The target is a helix-turn-helix transcriptional regulator from Chitinophagaceae.

Target sequence: MYHAPLFICMKKRKPTKEDVRYLQDTLYVIGGKWRFLIMLSLAQGNNRFSDLKRSIAGITARTLSRELKALELNGIVIREMNNHDNTPDYNITIYCNSFDPVIQSMIDWGKQHRQNLKEAAKRTAAAKALSQPALTRTKKPR

Starting binder: SRRERRRALRFYYREFQRALKAGDAYDASFYLAQARRYARPGSPAYRLARDLLVNHKDAESFLEAVRRNYRALRRAFLEEIRRQ

This is the structural model for those sequences.
Amino acid sequence: MYHAPLFICMKKRKPTKEDVRYLQDTLYVIGGKWRFLIMLSLAQGNNRFSDLKRSIAGITARTLSRELKALELNGIVIREMNNHDNTPDYNITIYCNSFDPVIQSMIDWGKQHRQNLKEAAKRTAAAKALSQPALTRTKKPR
Amino acid sequence: SRRERRRALRFYYREFQRALKAGDAYDASFYLAQARRYARPGSPAYRLARDLLVNHKDAESFLEAVRRNYRALRRAFLEEIRRQ
């Protein structure tokens, strides 16, 4: 039987203990900002360590190596040593595609949230303008 | 330990077989990748599993590739389990 979606912050259905446990499992695998960025970069064809590092602004080699190991342990990527330069190559598995609905929802949510922040900033700026007299502005009356 | 590794290898390979029989590409991919982690690097099981786990456009092409190569894959993993 089909069930209505869970809305944690809404008055539709309260999360169960099992819902929290499953969410914790998910966050354990994809927690932090790096793992989805790594998965997306791999999907774009950046499968060499140096290409991945270059494609993800701000990531250190140590952090990238640690995150890739975690993705490997969870069946999301396959690691193989490159014979040409003695560095590992990484490739996503079909299991990685099971994250597609999750990633799309996160993108959609991020887009809406960024728009909401833009509107809030506009409101704050407008409120400040109304509370500050224009006494210091130079205007030339006729 | 070796005994724990052999148990893990056998467990994950059996779960892969169940997932494959059920047509569950995501679980089959997960369990084959896990079984591969417990195969010796460079072994036929390790290499063939890698080749089957990557470079598929969708779940159906993965299942087709695994099924087409199933006899070789099974032979490789049974031998790997025996060697452990």
């Amino acid at each position: 039987m089909y069930h209505a979606p869970l809305f944690i912050c809404m008055k539709k259905r309260k999360p169960t203990k099992e819902d929290v446990r499953y969410l914790q499992d998910t966050l354990y695998v994809i927690g932090g900002k790096w793992r989805f960025l790594i998965m997306l970069s791999l999907a774009q064809g950046n499968n060499r360590f140096s290409d991945l590092k270059r494609s993800i602004a701000g990531i250190t080699a140590r952090t990238l190596s640690r995150e890739l190991k975690a993705l490997e342990l969870n069946g999301i990527v396959i690691r193989e040593m490159n014979n040409h330069d003695n560095t590992p190559d990484y490739n996503i598995t079909i299991y990685c595609n099971s994250f597609d609905p999750v990633i799309q929802s996160m993108i959609d949510w991020g887009k809406q949230h960024r728009q909401n922040l833009k509107e809030a900033a506009k409101r704050t700026a407008a409120a400040k303008a109304l509370s500050q007299p224009a006494l210091t502005r130079t205007k030339k009356p006729r | 330990s070796r005994r724990e590794r052999r148990r893990a290898l056998r467990f994950y390979y059996r779960e892969f077989q169940r997932a494959l029989k059920a047509g569950d590409a995501y679980d089959a991919s997960f369990y084959l990748a896990q079984a591969r982690r417990y195969a010796r690097p460079g072994s036929p099981a390790y290499r063939l599993a890698r080749d089957l786990l990557v470079n598929h456009k969708d779940a159906e092409s993965f299942l087709e590739a695994v099924r087409r190569n199933y006899r070789a894959l099974r032979r490789a993993f049974l031998e790997e389990i025996r060697r452990q």

Every structure and effect described here is predicted, and none comes from measurement.

## Design 1

Is predicted binding better after Phe30His+Arg37Glu+Tyr46Phe+Asp58Ile, or not?

Result: No, it is far worse than for the starting binder, which remains the incumbent. No reliable complex emerges. Of the replaced residues, only Phe30 has substantial contacts, with target Asn74 and Tyr95. Polar histidine may suit that patch poorly.

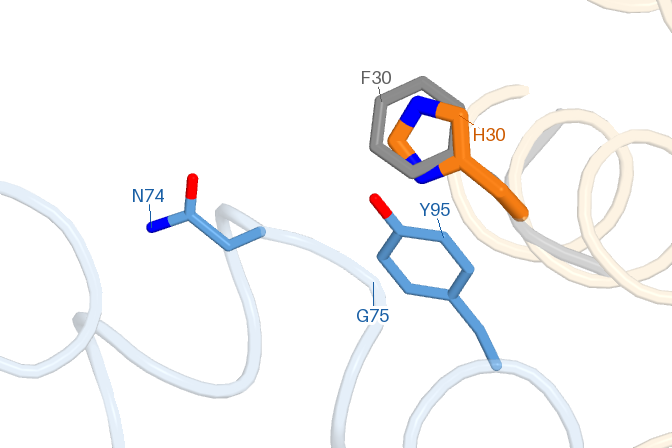
Phe30His overlaid on the earlier pose near target Asn74 and Tyr95, with the old side chain gray, the new orange and target residues blue. Here and below, any dashes link polar atoms that lie close in one sampled model; some don't hold up in repeat predictions, and the text doesn't count them.

## Design 2

Is modelled binding preserved, improved or reduced following Ala25Arg+Val54His?

Result: Greatly reduced, with no dependable pose. In the incumbent, Ala25 grazes target Ile94 and Val54 rests against target Ile78 and Asn91. Larger, polar replacements may crowd these greasy spots.

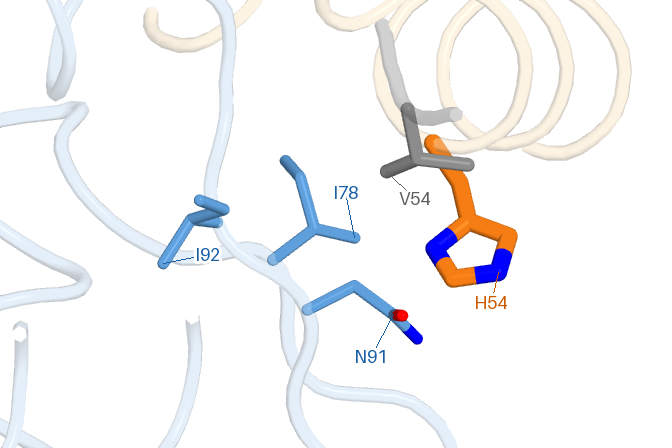
Val54His overlaid on the earlier pose near target Ile78 and Asn91.

## Design 3

Does Arg18Lys+Ala33Val+Val54Ile+His56Thr leave predicted affinity intact?

Result: Yes, it is about the same, and the incumbent stays. Val33 sits more fully against target Gly75, Ile78 and Thr93, while Thr56 loosens the contact with target Ile94, so the two may offset each other. Ile54 keeps valine's partners, and position 18 lies off the interface.

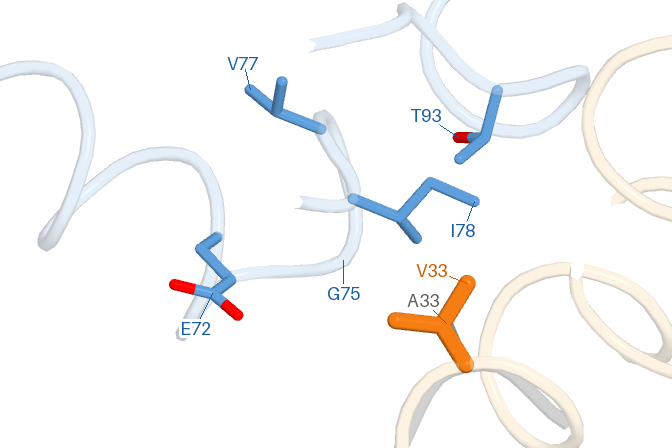
Ala33Val near target Gly75, Ile78 and Thr93.

## Design 4

If built, would Tyr26Ser+Phe30Tyr+Ala33Gln+Tyr46Ile beat the incumbent?

Result: Probably not; it is predicted to fall far short, and cannot be placed reliably. Tyr26 covers target Ile94, Tyr95, Asn97 and Ser98, a span serine cannot match, though the other substitutions may contribute.

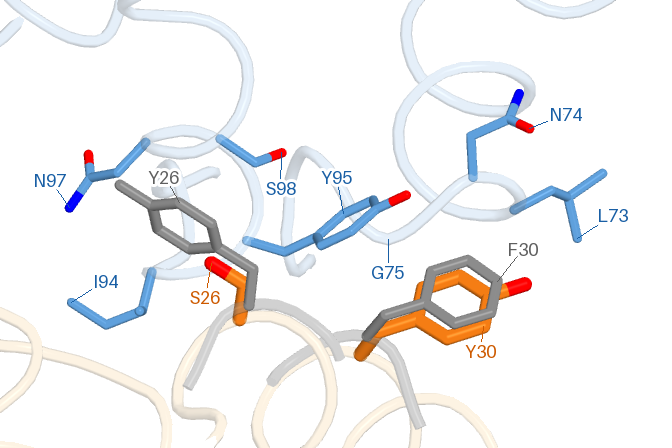
Tyr26Ser+Phe30Tyr near target Asn74, Tyr95, Asn97 and Ser98.

## Design 5

What is the likely effect of Arg36Tyr+His56Pro?

Result: A predicted gain, making this the incumbent. Where Arg36 only brushed the target, Tyr36 lies against target Ile78 and hydrogen-bonds to the backbone of target Arg79. A ring with a hydroxyl plausibly suits a strand offering both greasy and polar partners. Binder Arg37 also settles against target Glu72. Pro56 has less contact with target Ile94 than histidine had, but may stiffen its loop.

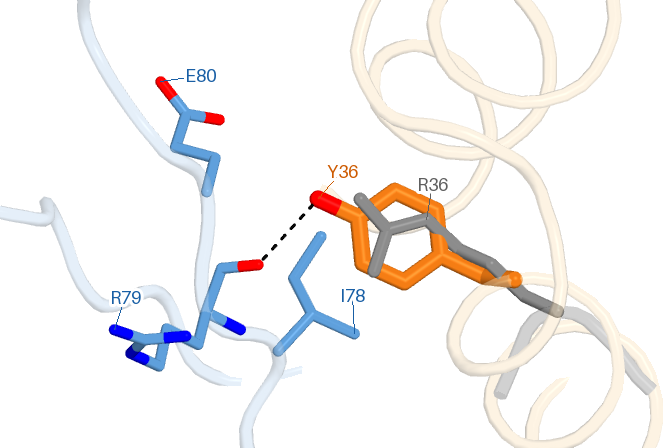
Arg36Tyr near target Ile78 and Arg79.

## Design 6

Is modelled binding better after Asp58Ser+Glu60Arg+Tyr70Ala+Leu73Ile, or not?

Result: Better, yes, and all four carry forward. Position 58 still just skims target Ile94, and the others, on binder helix 4, make no lasting contact, so the effect seems indirect. Binder Leu53 trades target Ile78 for Thr93 and gains a backbone-to-backbone hydrogen bond with target Ile94. Binder Ala33 closes onto target Gly75, while binder Tyr26 and Ser29 let go of target Ile94.

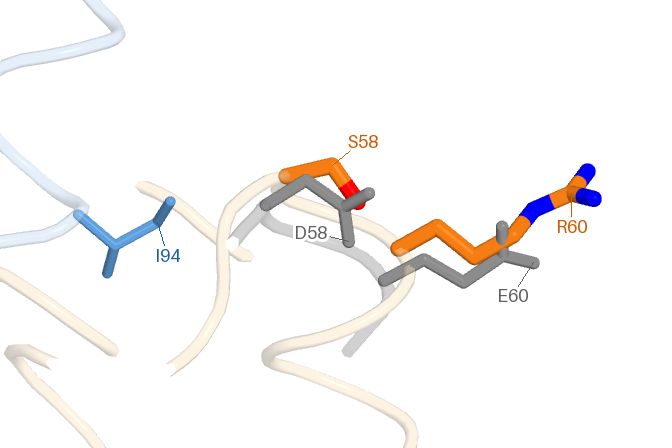
Asp58Ser+Glu60Arg, shown with target Ile94.

## Design 7

Is predicted binding preserved, improved or reduced following Tyr36Val+Tyr46Asn+Arg50Met+Leu53Tyr?

Result: Sharply reduced, with no trustworthy pose. Valine cannot make Tyr36's side-chain hydrogen bond, methionine cannot form Arg50's salt bridge with target Glu80, and tyrosine may be too bulky beside target Thr93. Their individual effects cannot be separated.

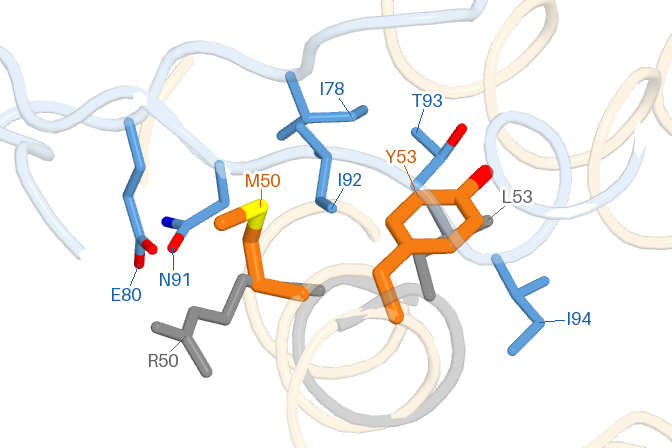
Leu53Tyr+Arg50Met near target Ile78, Glu80, Thr93 and Ile94.

## Design 8

Does Ser29Ala+Ser58Asp+Arg60Glu+Ala72Glu leave modelled affinity intact?

Result: Yes, roughly, and the incumbent stands. Ala29 meets target Tyr95 as serine did, suggesting the hydroxyl is dispensable. Asp58 stays peripheral, and binder positions 60 and 72 are off the interface. Reverting 58 and 60 without evident cost hints that design 6 owes more to Tyr70Ala or Leu73Ile.

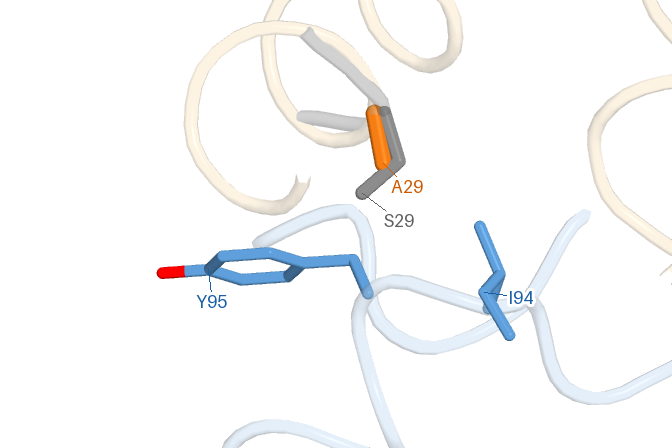
Ser29Ala near target Ile94 and Tyr95.

## Design 9

Would a binder carrying Gln17Glu+Asp27Pro+Tyr31Phe+Ser58Thr outdo the incumbent?

Result: Most likely, yes; predicted binding improves, and it becomes the incumbent. Thr58 lightly touches target Asn97 as well as Ile94, and the other three make no steady contact. These contacts do not explain the gain.

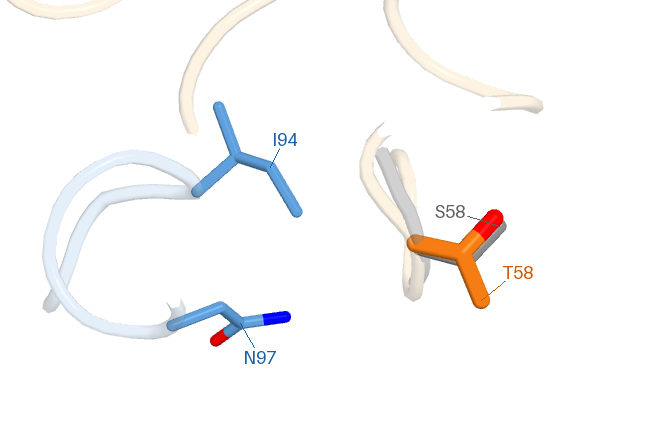
Ser58Thr near target Ile94 and Asn97.

## Design 10

What is the likely effect of Tyr26Phe+Phe30Asn+Gln34Arg+Tyr36Trp?

Result: A predicted loss. Phe26 retains tyrosine's partners, and Asn30 stays against target Tyr95 while hydrogen-bonding to the backbone of target Asn74. However, Arg34 and Trp36 give up hydrogen bonds to the target backbone at Leu73 and Arg79, respectively. Those losses may outweigh the new contacts, including Trp36's with target Glu80.

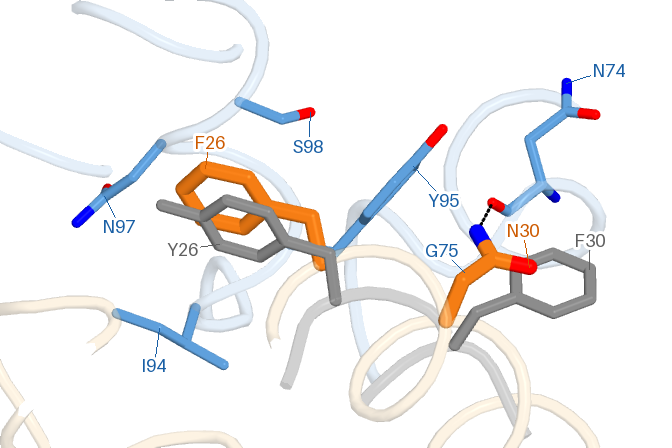
Tyr26Phe+Phe30Asn near target Asn74, Tyr95, Asn97 and Ser98.

## Design 11

Is predicted binding better after Tyr26His+Arg37Tyr+Val54Thr+Thr58Ser, or not?

Result: No, it is much worse. His26 keeps target Ser98 but loses Tyr95 and Asn97, and Thr54 loses target Asn91. Tyr37 replaces a likely repulsion from target Lys69 with a hydrogen bond and adds contact with target Leu73, apparently too little to compensate. Ser58 keeps threonine's faint contacts.

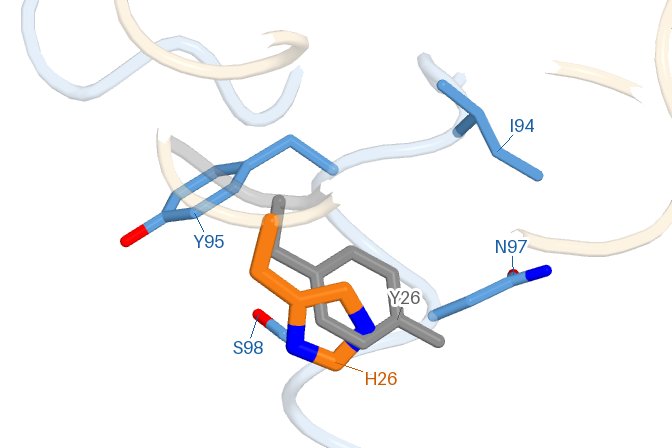
Tyr26His near target Tyr95, Asn97 and Ser98.

## Design 12

Is modelled binding preserved, improved or reduced following Tyr26Glu+Ser29Asp+Tyr46Gln+Lys57Ala?

Result: Heavily reduced, and the pose becomes uncertain. Two acids beside target Tyr95 would probably be costly to shield from water. Also replaced is Tyr46, which in the incumbent leans on target Glu80 and hydrogen-bonds to the backbone of target Met81. Lys57 bonds to target Asn97 through its backbone, which alanine could in principle retain.

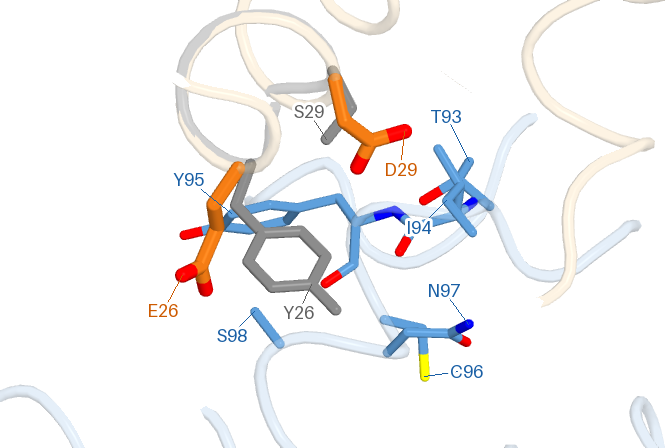
Tyr26Glu+Ser29Asp overlaid on the earlier pose near target Tyr95, Asn97 and Ser98.

## Design 13

Does Phe30Val+Tyr36Trp+Ala59Gly+Phe62Leu leave predicted affinity intact?

Result: No, it drops steeply, leaving no credible pose. Smaller side chains replace the rings facing target Tyr95 and Ile94, and glycine may loosen binder helix 4. Trp36 is compatible with a pose in design 10, so it is unlikely to explain this alone.

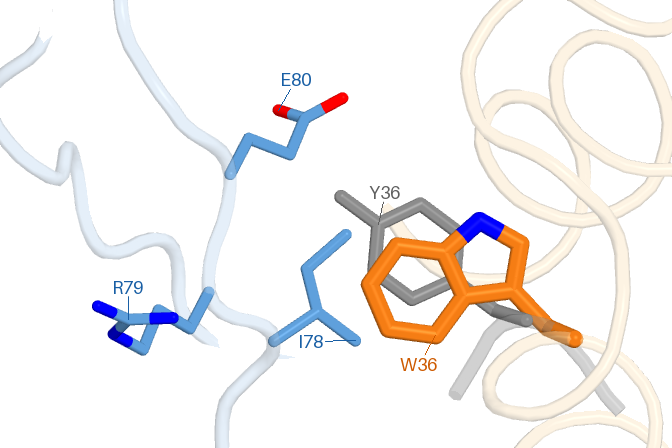
Tyr36Trp near target Ile78, Arg79 and Glu80.

## Design 14

If made, would Phe30Tyr+Ala33Gln+Tyr36Phe+Tyr46Phe bind better than the incumbent?

Result: Probably not; it is predicted to be far weaker. Tyr30 adds contact with target Gly75, and Gln33 hydrogen-bonds to the target backbone at Glu72 and Val77. Phe36 and Phe46 keep their packing but, lacking hydroxyls, lose the bonds to target Arg79 and Met81. This suggests those hydroxyls matter, although glutamine may also strain the fit.

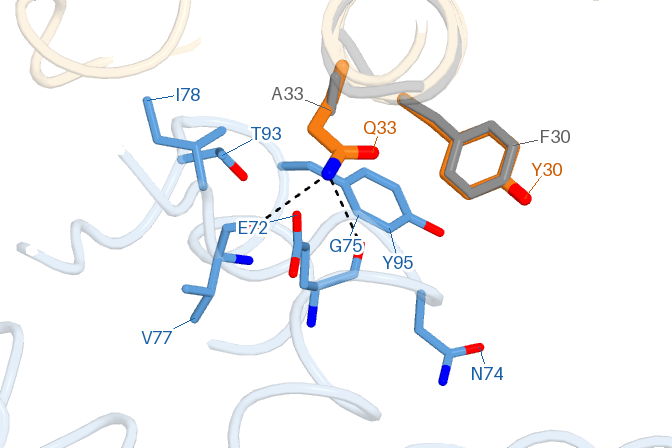
Phe30Tyr+Ala33Gln near target Glu72, Asn74, Gly75, Val77 and Tyr95.

## Design 15

What is the likely effect of Tyr26Asp+Gln34Leu+Ala39Val+Ala59Gly?

Result: A large predicted loss. Asp26 hardly reaches target Tyr95 and Ser98, Leu34 cannot hydrogen-bond to target Leu73, and Gly59 loses a slight contact with target Ile94. Val39 lies off the interface. A new salt bridge between binder Arg37 and target Glu72 does not rescue the design.

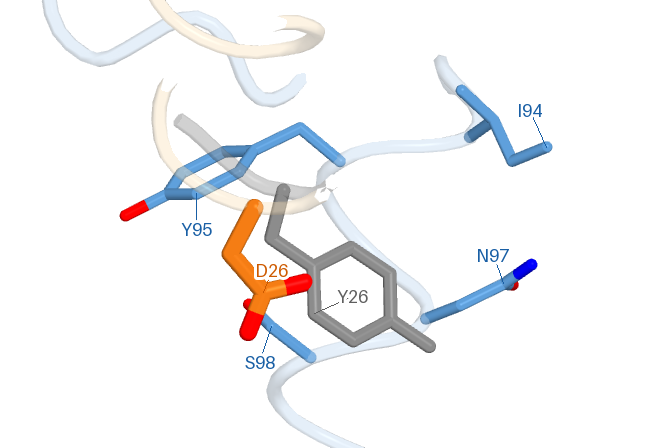
Tyr26Asp near target Tyr95, Asn97 and Ser98.

## Design 16

Is modelled binding better after Phe30Ile+Arg37His, or not?

Result: No, it is worse. Ile30 keeps target Tyr95 but loses Asn74, and binder Tyr26, Ser29 and Ala33 each shed a contact, suggesting that the ring helps seat helix 2. His37 hydrogen-bonds to target Glu72 and binder Pro41 meets target Met81, without making up the difference.

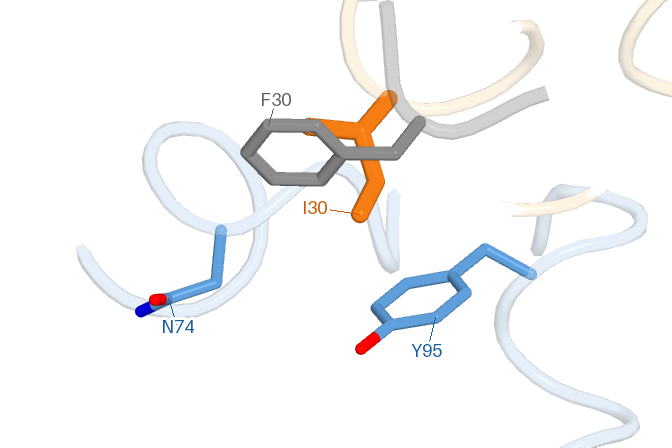
Phe30Ile near target Asn74 and Tyr95.

## Design 17

Is predicted binding preserved, improved or reduced following Tyr26Phe+Val54Gly+Ala59Val+Phe62Ile?

Result: Severely reduced, with no settled pose. Phe26 keeps its contacts in design 10, so suspicion falls on the others. Gly54 removes the side chain facing target Ile78 and Asn91, while branched Val59 and Ile62 may fit poorly around target Ile94.

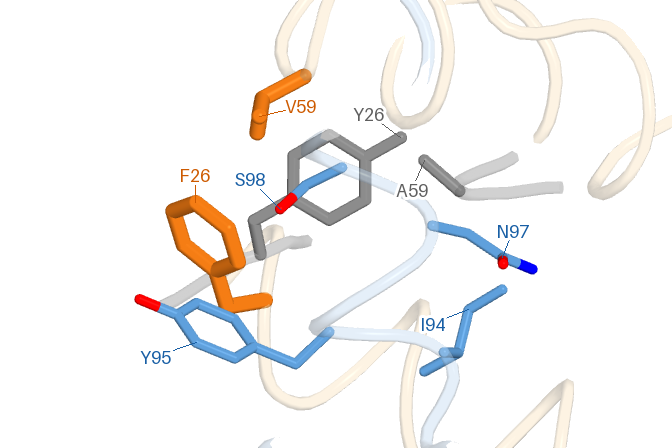
Tyr26Phe+Ala59Val near target Ile94, Tyr95, Asn97 and Ser98.

## Design 18

Does Leu53Phe+Val54Ile+Lys57Arg+Phe62Gly leave modelled affinity intact?

Result: No, it falls a long way, and no convincing complex forms. Ile54 is tolerated in design 3, and Arg57 is conservative. Likelier causes are Gly62, which strips the ring from target Ile94, and Phe53, which may crowd target Thr93.

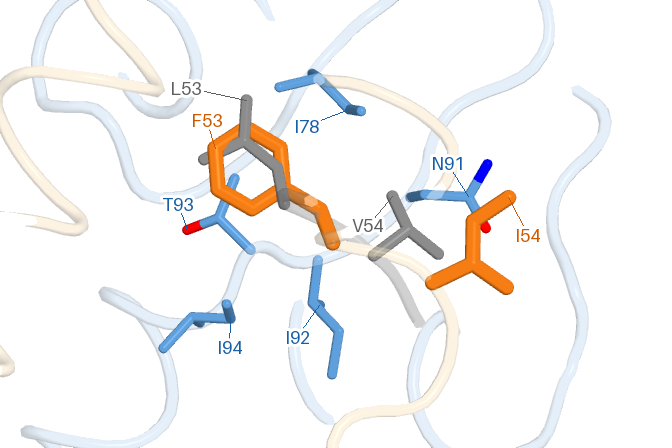
Leu53Phe+Val54Ile near target Ile78, Asn91, Thr93 and Ile94.

## What the target wants

The best is design 9, which accumulates the substitutions of designs 5, 6 and 9. It has a confidently modelled interface and is predicted to bind far better than the starting binder.

Final binder: SRRERRRALRFYYREFERALKAGDAYPASFFLAQAYRYARPGSPAYRLARDLLVNPKTARSFLEAVRRNARAIRRAFLEEIRRQ

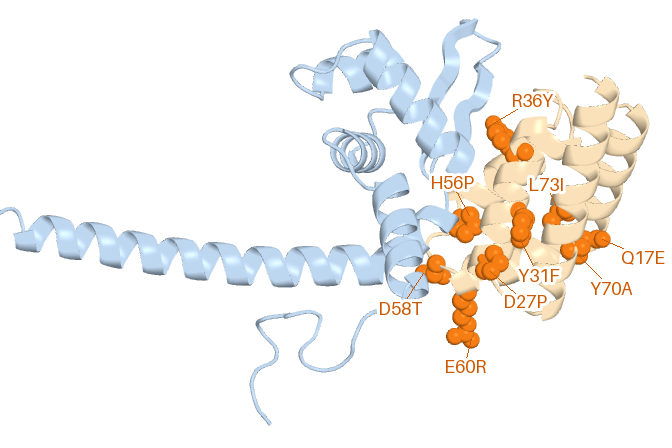
The final complex, with the target pale blue, the binder pale orange and side chains changed from the start as orange spheres.

Because substitutions come in groups, preferences at single positions are inferences. The predictions favor large rings at binder positions 26 and 30 around target Tyr95, beside a small residue at 29, and Phe62 against target Ile94. They favor side chains that hydrogen-bond to the target backbone: Gln34 to Leu73, Tyr36 to Arg79 and Tyr46 to Met81. Binder Arg50 pairs with target Glu80, while compact hydrophobic residues suit 33, 53 and 54, facing target Gly75, Thr93 and Ile78. The binder backbone at 53 and 57 adds hydrogen bonds to target Ile94 and Asn97.

The predictions argue against small or acidic residues at 26, shrinking Phe30 or Phe62, removing the hydroxyls at 36 and 46, rings at 53, and polar residues or glycine at 54. Extra contacts do not ensure a predicted gain, and substitutions away from the interface may still help.